# Tuning a nanobody against an insect chemosensory protein

The target is a chemosensory protein from Obtectomera, a group of butterflies and moths, and the sequence used may cover only one domain. The binding site is mostly helical and combines positively charged side chains with a hydrophobic patch near the C-terminus.

Target sequence: MTENNKYLGNIGVLPETLATACGRCNPKQKTIVRKLLLGIRSKSEPRFLELLDKYNPDRSNRDALYAFLVTGA

Starting nanobody (VHH): QVQLVESGGGLVQAGGSLRLSCAASGFIPNPVARRWYRQAPGKEREWVAAIDAITGTTYYADSVKGRFTISRDNAKNTVYLQMNSLKPEDTAVYYCNVLVVPAFGELDDYWGQGTQVTVSA

Co-folded model of the target and the binder:
């Protein structure tokens, strides 16, 4: 967790990552962001959806975010 | 612990169809997605299709949209790739994959050994 938080600090804040589906992430940042967000989702889908609603309330890029998390593309 | 076994590959003429299967044995901890990749000779492995393990939503690479369909049978712990309208450029070793999130540690995935698909002109 501490090492993962360090890498997330280098890619900016969580709202930008969610708004762009990690569109400005390098490959290492993509790996860290996927691990973090998929970990939250796997623990509790409802809590993950609350997180998304907090930081992406207009639900823009929601489909792109799920594609980013799931496909590895 | 998880083992993935692909089957259903073979030689087929262009325009033909094949159905690949990927059976998982063992317990899959915290599955996120079941995925198909392929690797053509001299090329890098590329993603082909995915199915979200939680929602069942499907995703496809642009090169296969409309021709390939991923599906699953949870009772058999198996995913399928129905490949229609096959082209010579679909020739590759096809790998199945499962993406997981372990309770502690790195995001991880498991790979099958691959099944050869050859599409002749």
């Amino acid at each position: 967790m501490t090492e993962n938080n360090k890498y997330l600090g280098n890619i900016g804040v969580l709202p930008e990552t969610l708004a762009t589906a990690c569109g400005r992430c390098n490959p290492k940042q993509k790996t860290i962001v996927r691990k973090l967000l998929l970990g939250i989702r796997s623990k509790s889908e409802p809590r993950f959806l609350e997180l998304l609603d907090k930081y992406n309330p207009d639900r823009s890029n929601r489909d792109a975010l799920y594609a980013f998390l799931v496909t590895g593309a | 612990q998880v083992q993935l076994v692909e089957s259903g590959g073979g030689l087929v003429q262009a325009g033909g169809s094949l159905r690949l299967s990927c059976a998982a044995s063992g317990f899959i901890p915290n599955p996120v997605a079941r995925r198909w990749y392929r690797q053509a000779p001299g090329k890098e492995r590329e993603w082909v299709a995915a199915i979200d393990a939680i929602t069942g939503t499907t995703y496809y690479a642009d090169s296969v949209k409309g021709r390939f369909t991923i599906s699953r049978d949870n009772a058999k712990n198996t995913v399928y790739l129905q490949m229609n309208s096959l082209k010579p450029e679909d020739t590759a070793v096809y790998y199945c994959n499962v993406l997981v999130v372990p309770a502690f540690g790195e995001l991880d995935d498991y790979w099958g050994q691959g099944t050869q698909v050859t599409v002749s002109a």

Every structure and binding outcome here is a computational prediction, and none came from an assay. Numbering is sequential along each chain, rather than following an antibody scheme. Mutations are always in the binder, and each candidate was built on and compared with the best design so far, called the reference.

## A50K/Y59R/V101T

With these mutations, the candidate was predicted to bind far worse than the reference, the starting nanobody. Binder A50 had touched target T71, Y59 had covered target Y66, A67, V70 and T71, and V101 had met target L38. No reliable pose emerged. Two long cations probably suited this uncharged patch poorly, though the three effects could not be separated.

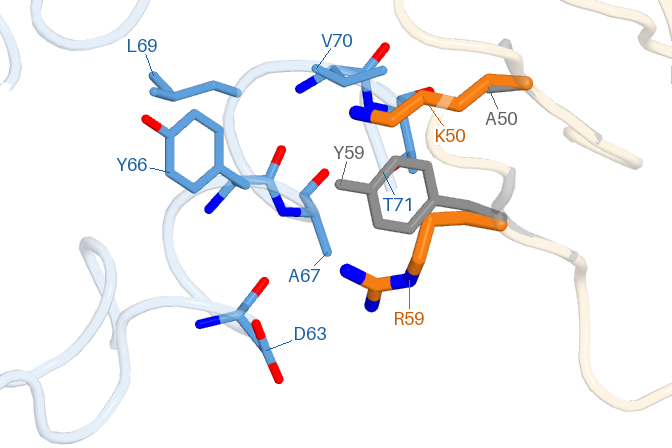
Y59R and A50K, overlaid on the earlier pose near target Y66, A67, V70 and T71, with old side chains gray, new ones orange and target residues blue. Throughout, dashed lines are the polar contacts of just the one model drawn; a bond that most other predictions lack is treated as absent in the text.

## P102K/F104L/E106D

Upon these CDR3 mutations, the modelled complex formed more readily, and the candidate became the reference. Positions 102 and 104 made no steady contact before or after, while D106 kept the salt bridge to target K35. Binder R35, Y37 and A50 lost contacts with target T71, and R35 came near the like-charged target R34. The contacts did not explain the gain.

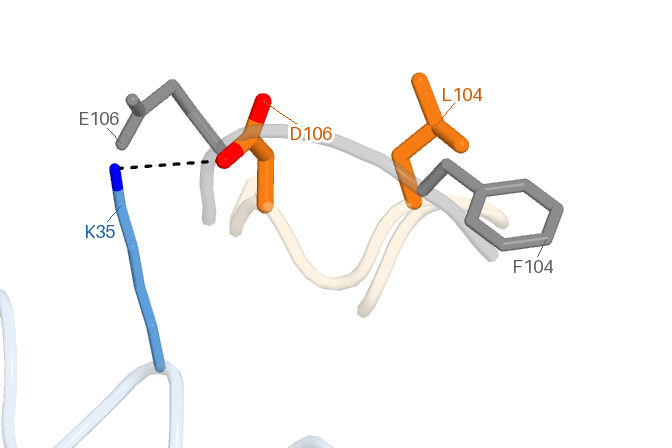
E106D and F104L, with target K35.

## I54M

With I54M included, predicted binding tracked the reference closely, so it was not adopted. Methionine kept isoleucine's contact with target R41 and also reached target E45, without evident benefit.

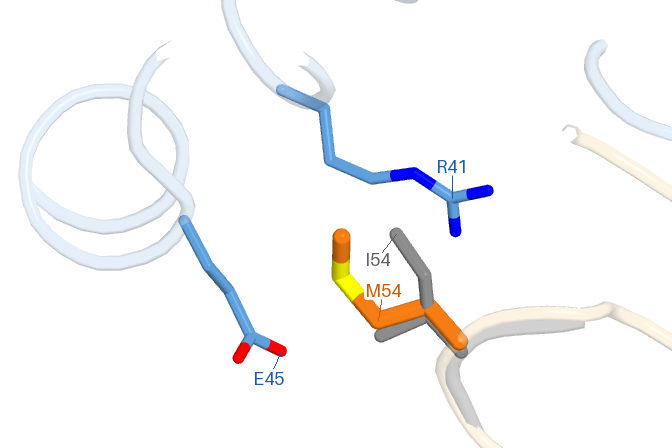
I54M beside target R41 and E45.

## L104F

Restoring phenylalanine matched the reference in predicted binding, and L104 stayed. Neither side chain touched the target steadily, suggesting that F104L had contributed little to the earlier gain.

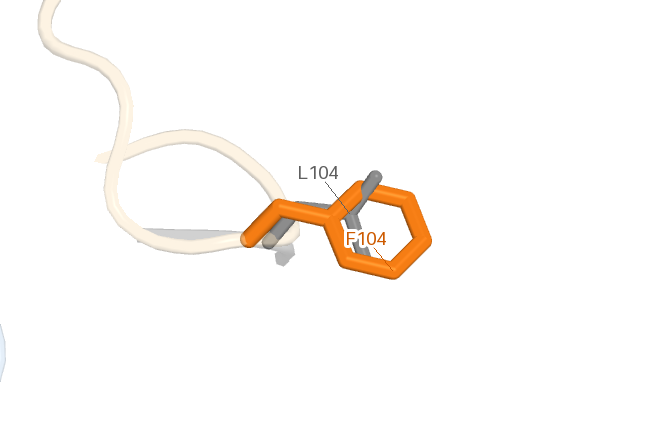
L104F, with no target residue close enough to be drawn.

## D106L

Upon D106L, the complex was predicted to form less readily. Aspartate's salt bridge to target K35 gave way to a glancing contact, and binder L107 lost target R34. The lysine seemed to prefer an acidic partner to a hydrophobic one.

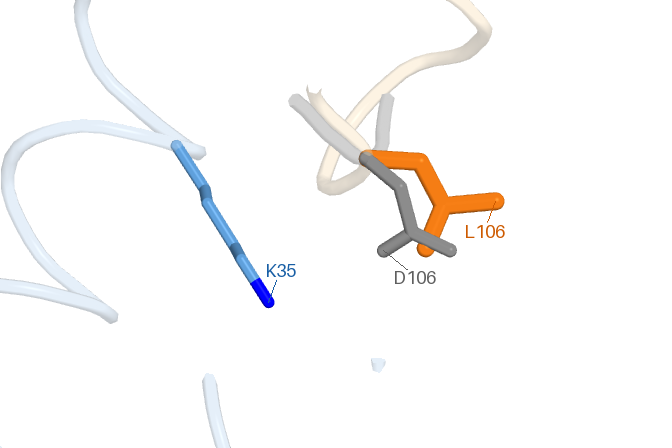
D106L beside target K35.

## L99Y

With L99Y in CDR3, the candidate was predicted to outbind the reference and replaced it. Leucine had only grazed target R34, L69 and V70, whereas tyrosine packed against target L38 and V70. Binder R35 also moved clear of target R34, switched its backbone hydrogen bond from target V70 to T71, and packed against T71. The larger ring probably filled space that leucine had left open.

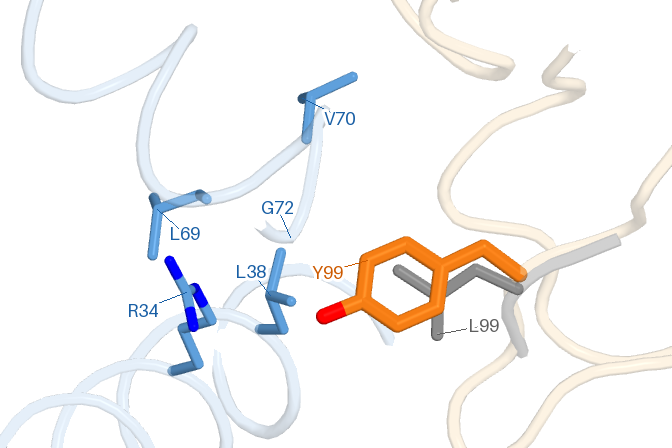
L99Y among target R34, L38, L69, V70 and G72.

## A50V/D52I/D106E

This trio left the reference by far the better predicted binder, and gave no dependable pose. Binder A50 had brushed target V70 and T71, while D52 and D106 had formed salt bridges with target R41 and K35. Glutamate at 106 had worked in the starting design, so suspicion fell on the lost charge at 52 or added bulk at 50.

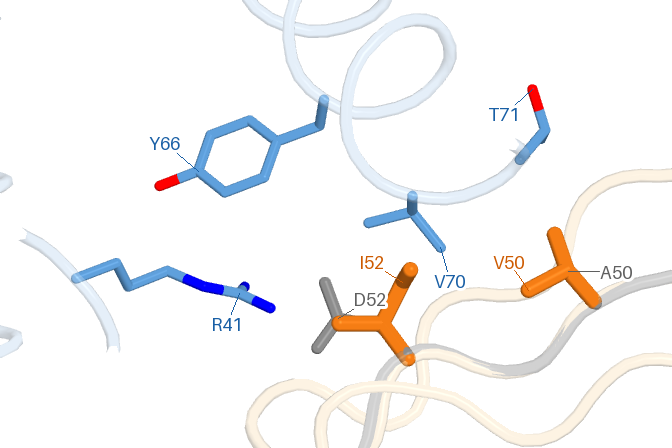
D52I and A50V, overlaid on the earlier pose near target R41, Y66, V70 and T71.

## R35L/D52V/L107Q

After these mutations, the modelled complex formed far less readily and its pose was uncertain. Leucine and valine could not reproduce binder R35's hydrogen bond to the target T71 backbone or D52's salt bridge to target R41. Glutamine also put a polar group where binder L107 had rested against target R34, K35 and L38. Any of these could have mattered.

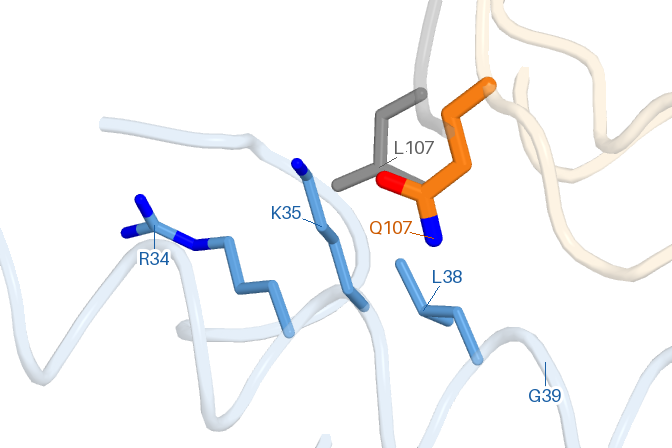
L107Q, overlaid on the earlier pose near target R34, K35, L38 and G39.

## P29F/I54K/Y99L

Carrying these mutations, the candidate fell far short of the reference in predicted binding. Binder position 29 still made no steady contact, and K54 kept touching target R41 while adding a salt bridge to target E45. However, L99 only skimmed target L38 and V70, and binder R35 returned toward target R34. Undoing L99Y probably contributed, despite the new ion pair.

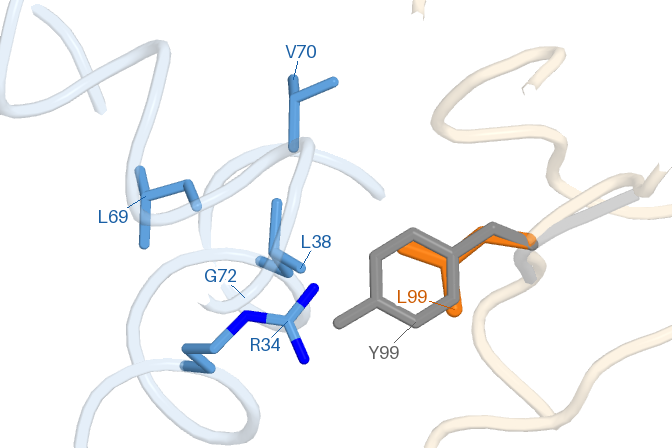
Y99L among target R34, L38, L69, V70 and G72.

## R35Y/A50G/G105K

The reference was predicted to outperform this candidate by a wide margin, and no trustworthy pose was found. The mutations removed the binder arginine that hydrogen-bonded to target T71, trimmed A50 away from target V70 and T71, and put a lysine where G105 had grazed target K35. Lost bonding and charge repulsion were both plausible causes.

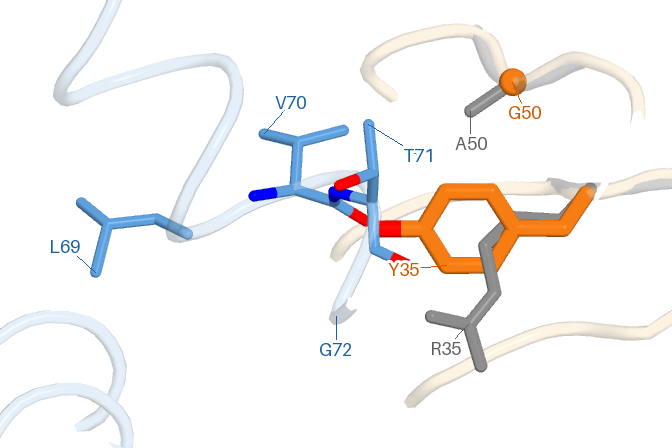
R35Y and A50G, overlaid on the earlier pose near target L69, V70, T71 and G72.

## D52Q

Upon D52Q alone, the complex was predicted to form far less readily. Glutamine still packed against target V70, but the salt bridge to target R41 became a neutral hydrogen bond. Binder I54 lost R41, while V32 gained target V70. This pointed to a need for negative charge at 52, although the longer side chain may also have hurt.

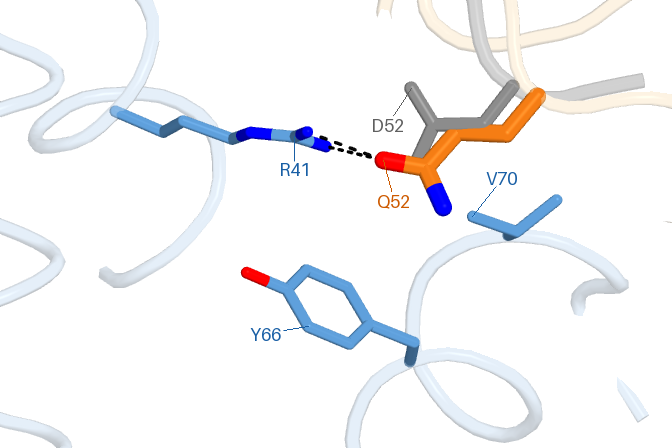
D52Q beside target R41, Y66 and V70.

## A33S/Y99D/D106S

With these included, predicted binding trailed far behind the reference. Binder S33 hydrogen-bonded to the backbone of target V70, which alanine had only brushed, and D99 formed a salt bridge with target R34. But the ring against target L38 and V70 was gone, as was the salt bridge from 106 to target K35. The new polar contacts apparently could not compensate.

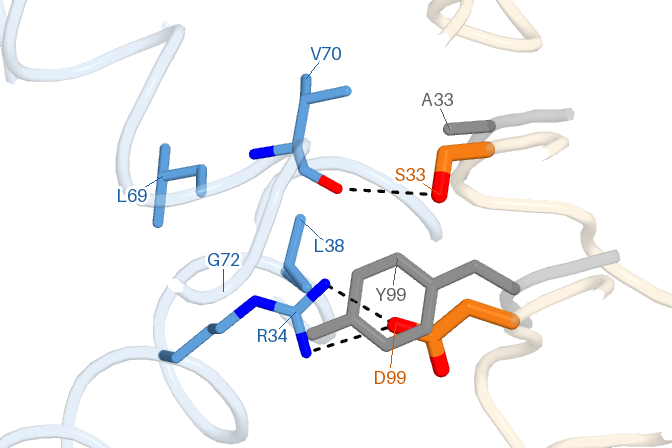
Y99D and A33S near target R34, L38, L69, V70 and G72.

## I54M/Y99W/K102A

This combination outperformed the reference in predicted binding and took its place. Binder W99 kept tyrosine's contacts with target L38 and V70 and extended to G72, M54 added target E45, and position 102 still had no steady partner. Binder W47 gained target A73 and A50 gained target T71, though R35 lost its packing there. Since I54M alone had been neutral, the larger ring was the likeliest contributor, but it was never tested separately.

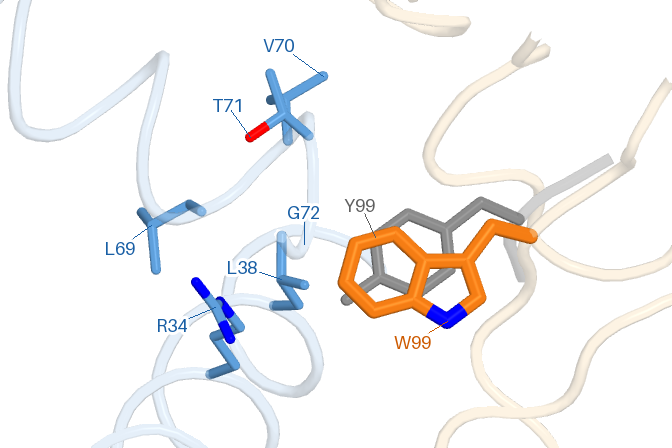
Y99W near target L38, V70, T71 and G72.

## R35N/D52S/M54I

Upon these mutations, the modelled complex formed far less readily, with no convincing pose. Asparagine probably lacked binder R35's reach to the target T71 backbone, and serine lacked D52's charge for target R41. Isoleucine at 54, replacing the methionine against target R41 and E45, had been tolerated before and was less suspect.

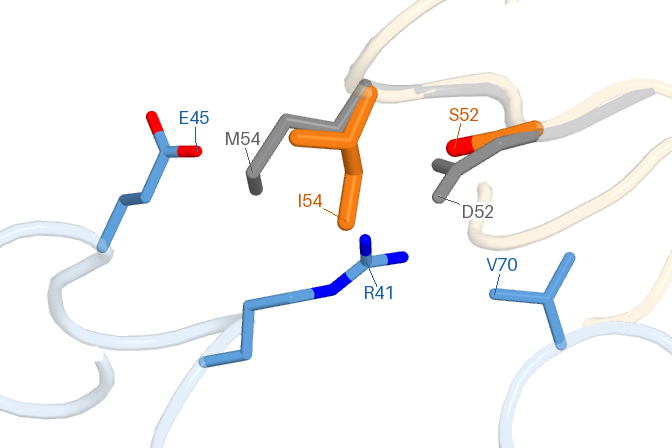
M54I and D52S, overlaid on the earlier pose near target R41, E45 and V70.

## D52L/M54F/W99Y

With this set, the candidate was expected to underperform the reference badly, and its pose was unresolved. Tyrosine at 99 had already fitted against target L38 and V70. Losing binder D52's salt bridge to target R41 was a likelier cause, though a rigid ring at 54 might also have crowded target R41 and E45.

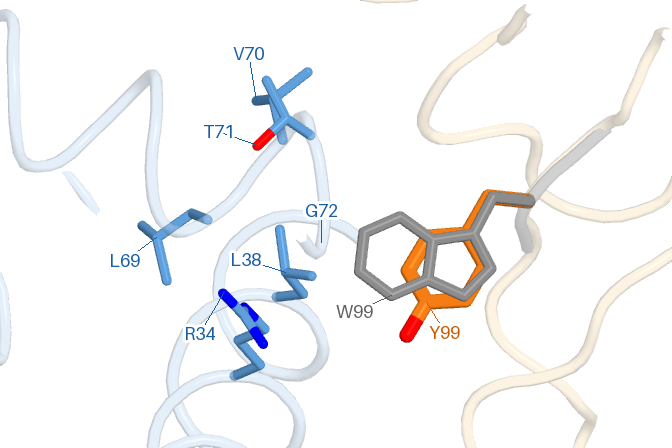
W99Y, overlaid on the earlier pose near target L38, V70 and G72.

## Y59F/G105E/L107V

These mutations left the reference far ahead in predicted binding. Binder F59 kept tyrosine's packing on target Y66, A67, V70 and T71, and E105 only grazed target K35 and L36. The shorter V107 held target K35 but lost R34 and L38, while binder W47 and A50 lost target A73 and T71. Reduced packing was a plausible cause, but the missing hydroxyl at 59 could not be cleared.

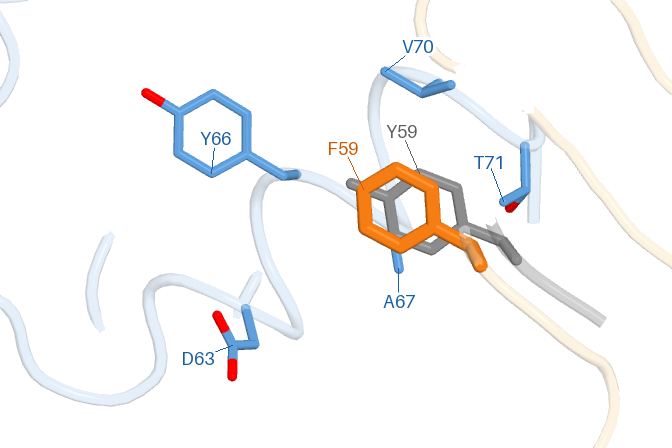
Y59F near target D63, Y66, A67, V70 and T71.

## R35Q

Upon R35Q alone, the complex was predicted to form far less readily. Glutamine lost the hydrogen bond to the target T71 backbone and barely reached target V70 and T71. Binder W47, A50 and W99 also lost target A73, T71 and G72, respectively. Arginine's long, hydrogen-bonding side chain seemed to hold the target's tail in place for its neighbors.

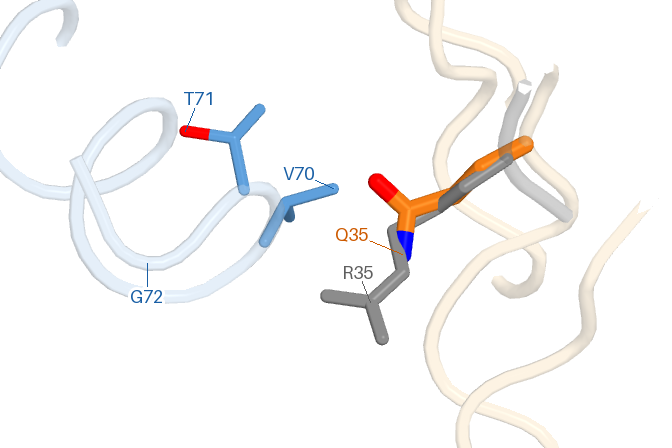
R35Q near target V70, T71 and G72.

## V32L/R35P/L107S

With these in place, predicted binding fell far below the reference and the pose shifted. Binder L32 kept target L38 and added S42, but P35 lost the hydrogen bond to target T71. Binder S107 traded leucine's broad packing for a hydrogen bond to the target K35 backbone, and W99 lost target V70 and G72. The arginine's loss probably contributed, as R35Q had suggested.

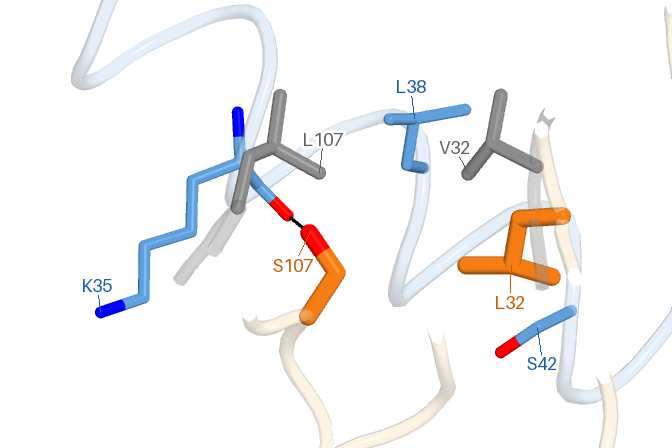
L107S and V32L near target K35, L38 and S42, with the old binder overlaid on the new pose.

## The best design and what this target wants

The best design carried I54M/L99W/P102A/F104L/E106D relative to the start. It was predicted to bind far better than the starting nanobody, with a confidently modelled interface.

Final sequence: QVQLVESGGGLVQAGGSLRLSCAASGFIPNPVARRWYRQAPGKEREWVAAIDAMTGTTYYADSVKGRFTISRDNAKNTVYLQMNSLKPEDTAVYYCNVWVVAALGDLDDYWGQGTQVTVSA

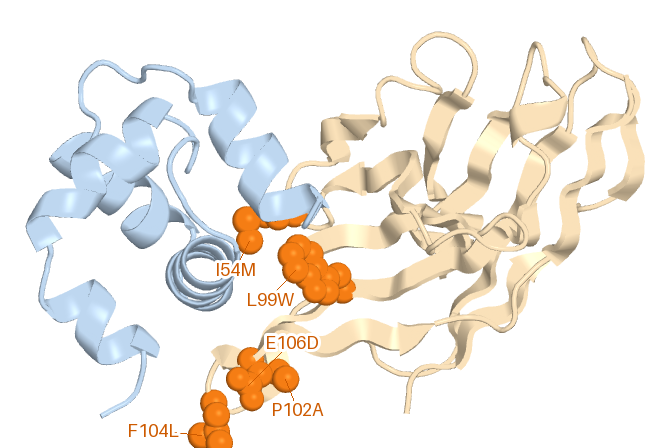
The final complex, with the target pale blue, the binder pale orange and side chains that differ from the start as orange spheres.

The predictions favored three polar anchors on the binder: aspartate at 52 for target R41, arginine at 35 for the target T71 backbone, and an acid at 106 for target K35. Single mutations supported each, with the largest losses at 35 and 52.

They also favored a large aromatic at binder 99 against target L38 and V70. Binder Y59 on the target's Y66 to T71 patch and L107 against target R34, K35 and L38 looked worth keeping, as did the small A50 and V101, although these were only ever changed in combinations. Binder 54 accepted isoleucine or methionine, and 104 accepted leucine or phenylalanine.

The predictions argued against neutralizing the anchors, even with glutamine, and against shrinking the side chains at 99 or 107. New hydrogen bonds or salt bridges elsewhere did not rescue candidates that gave up those features.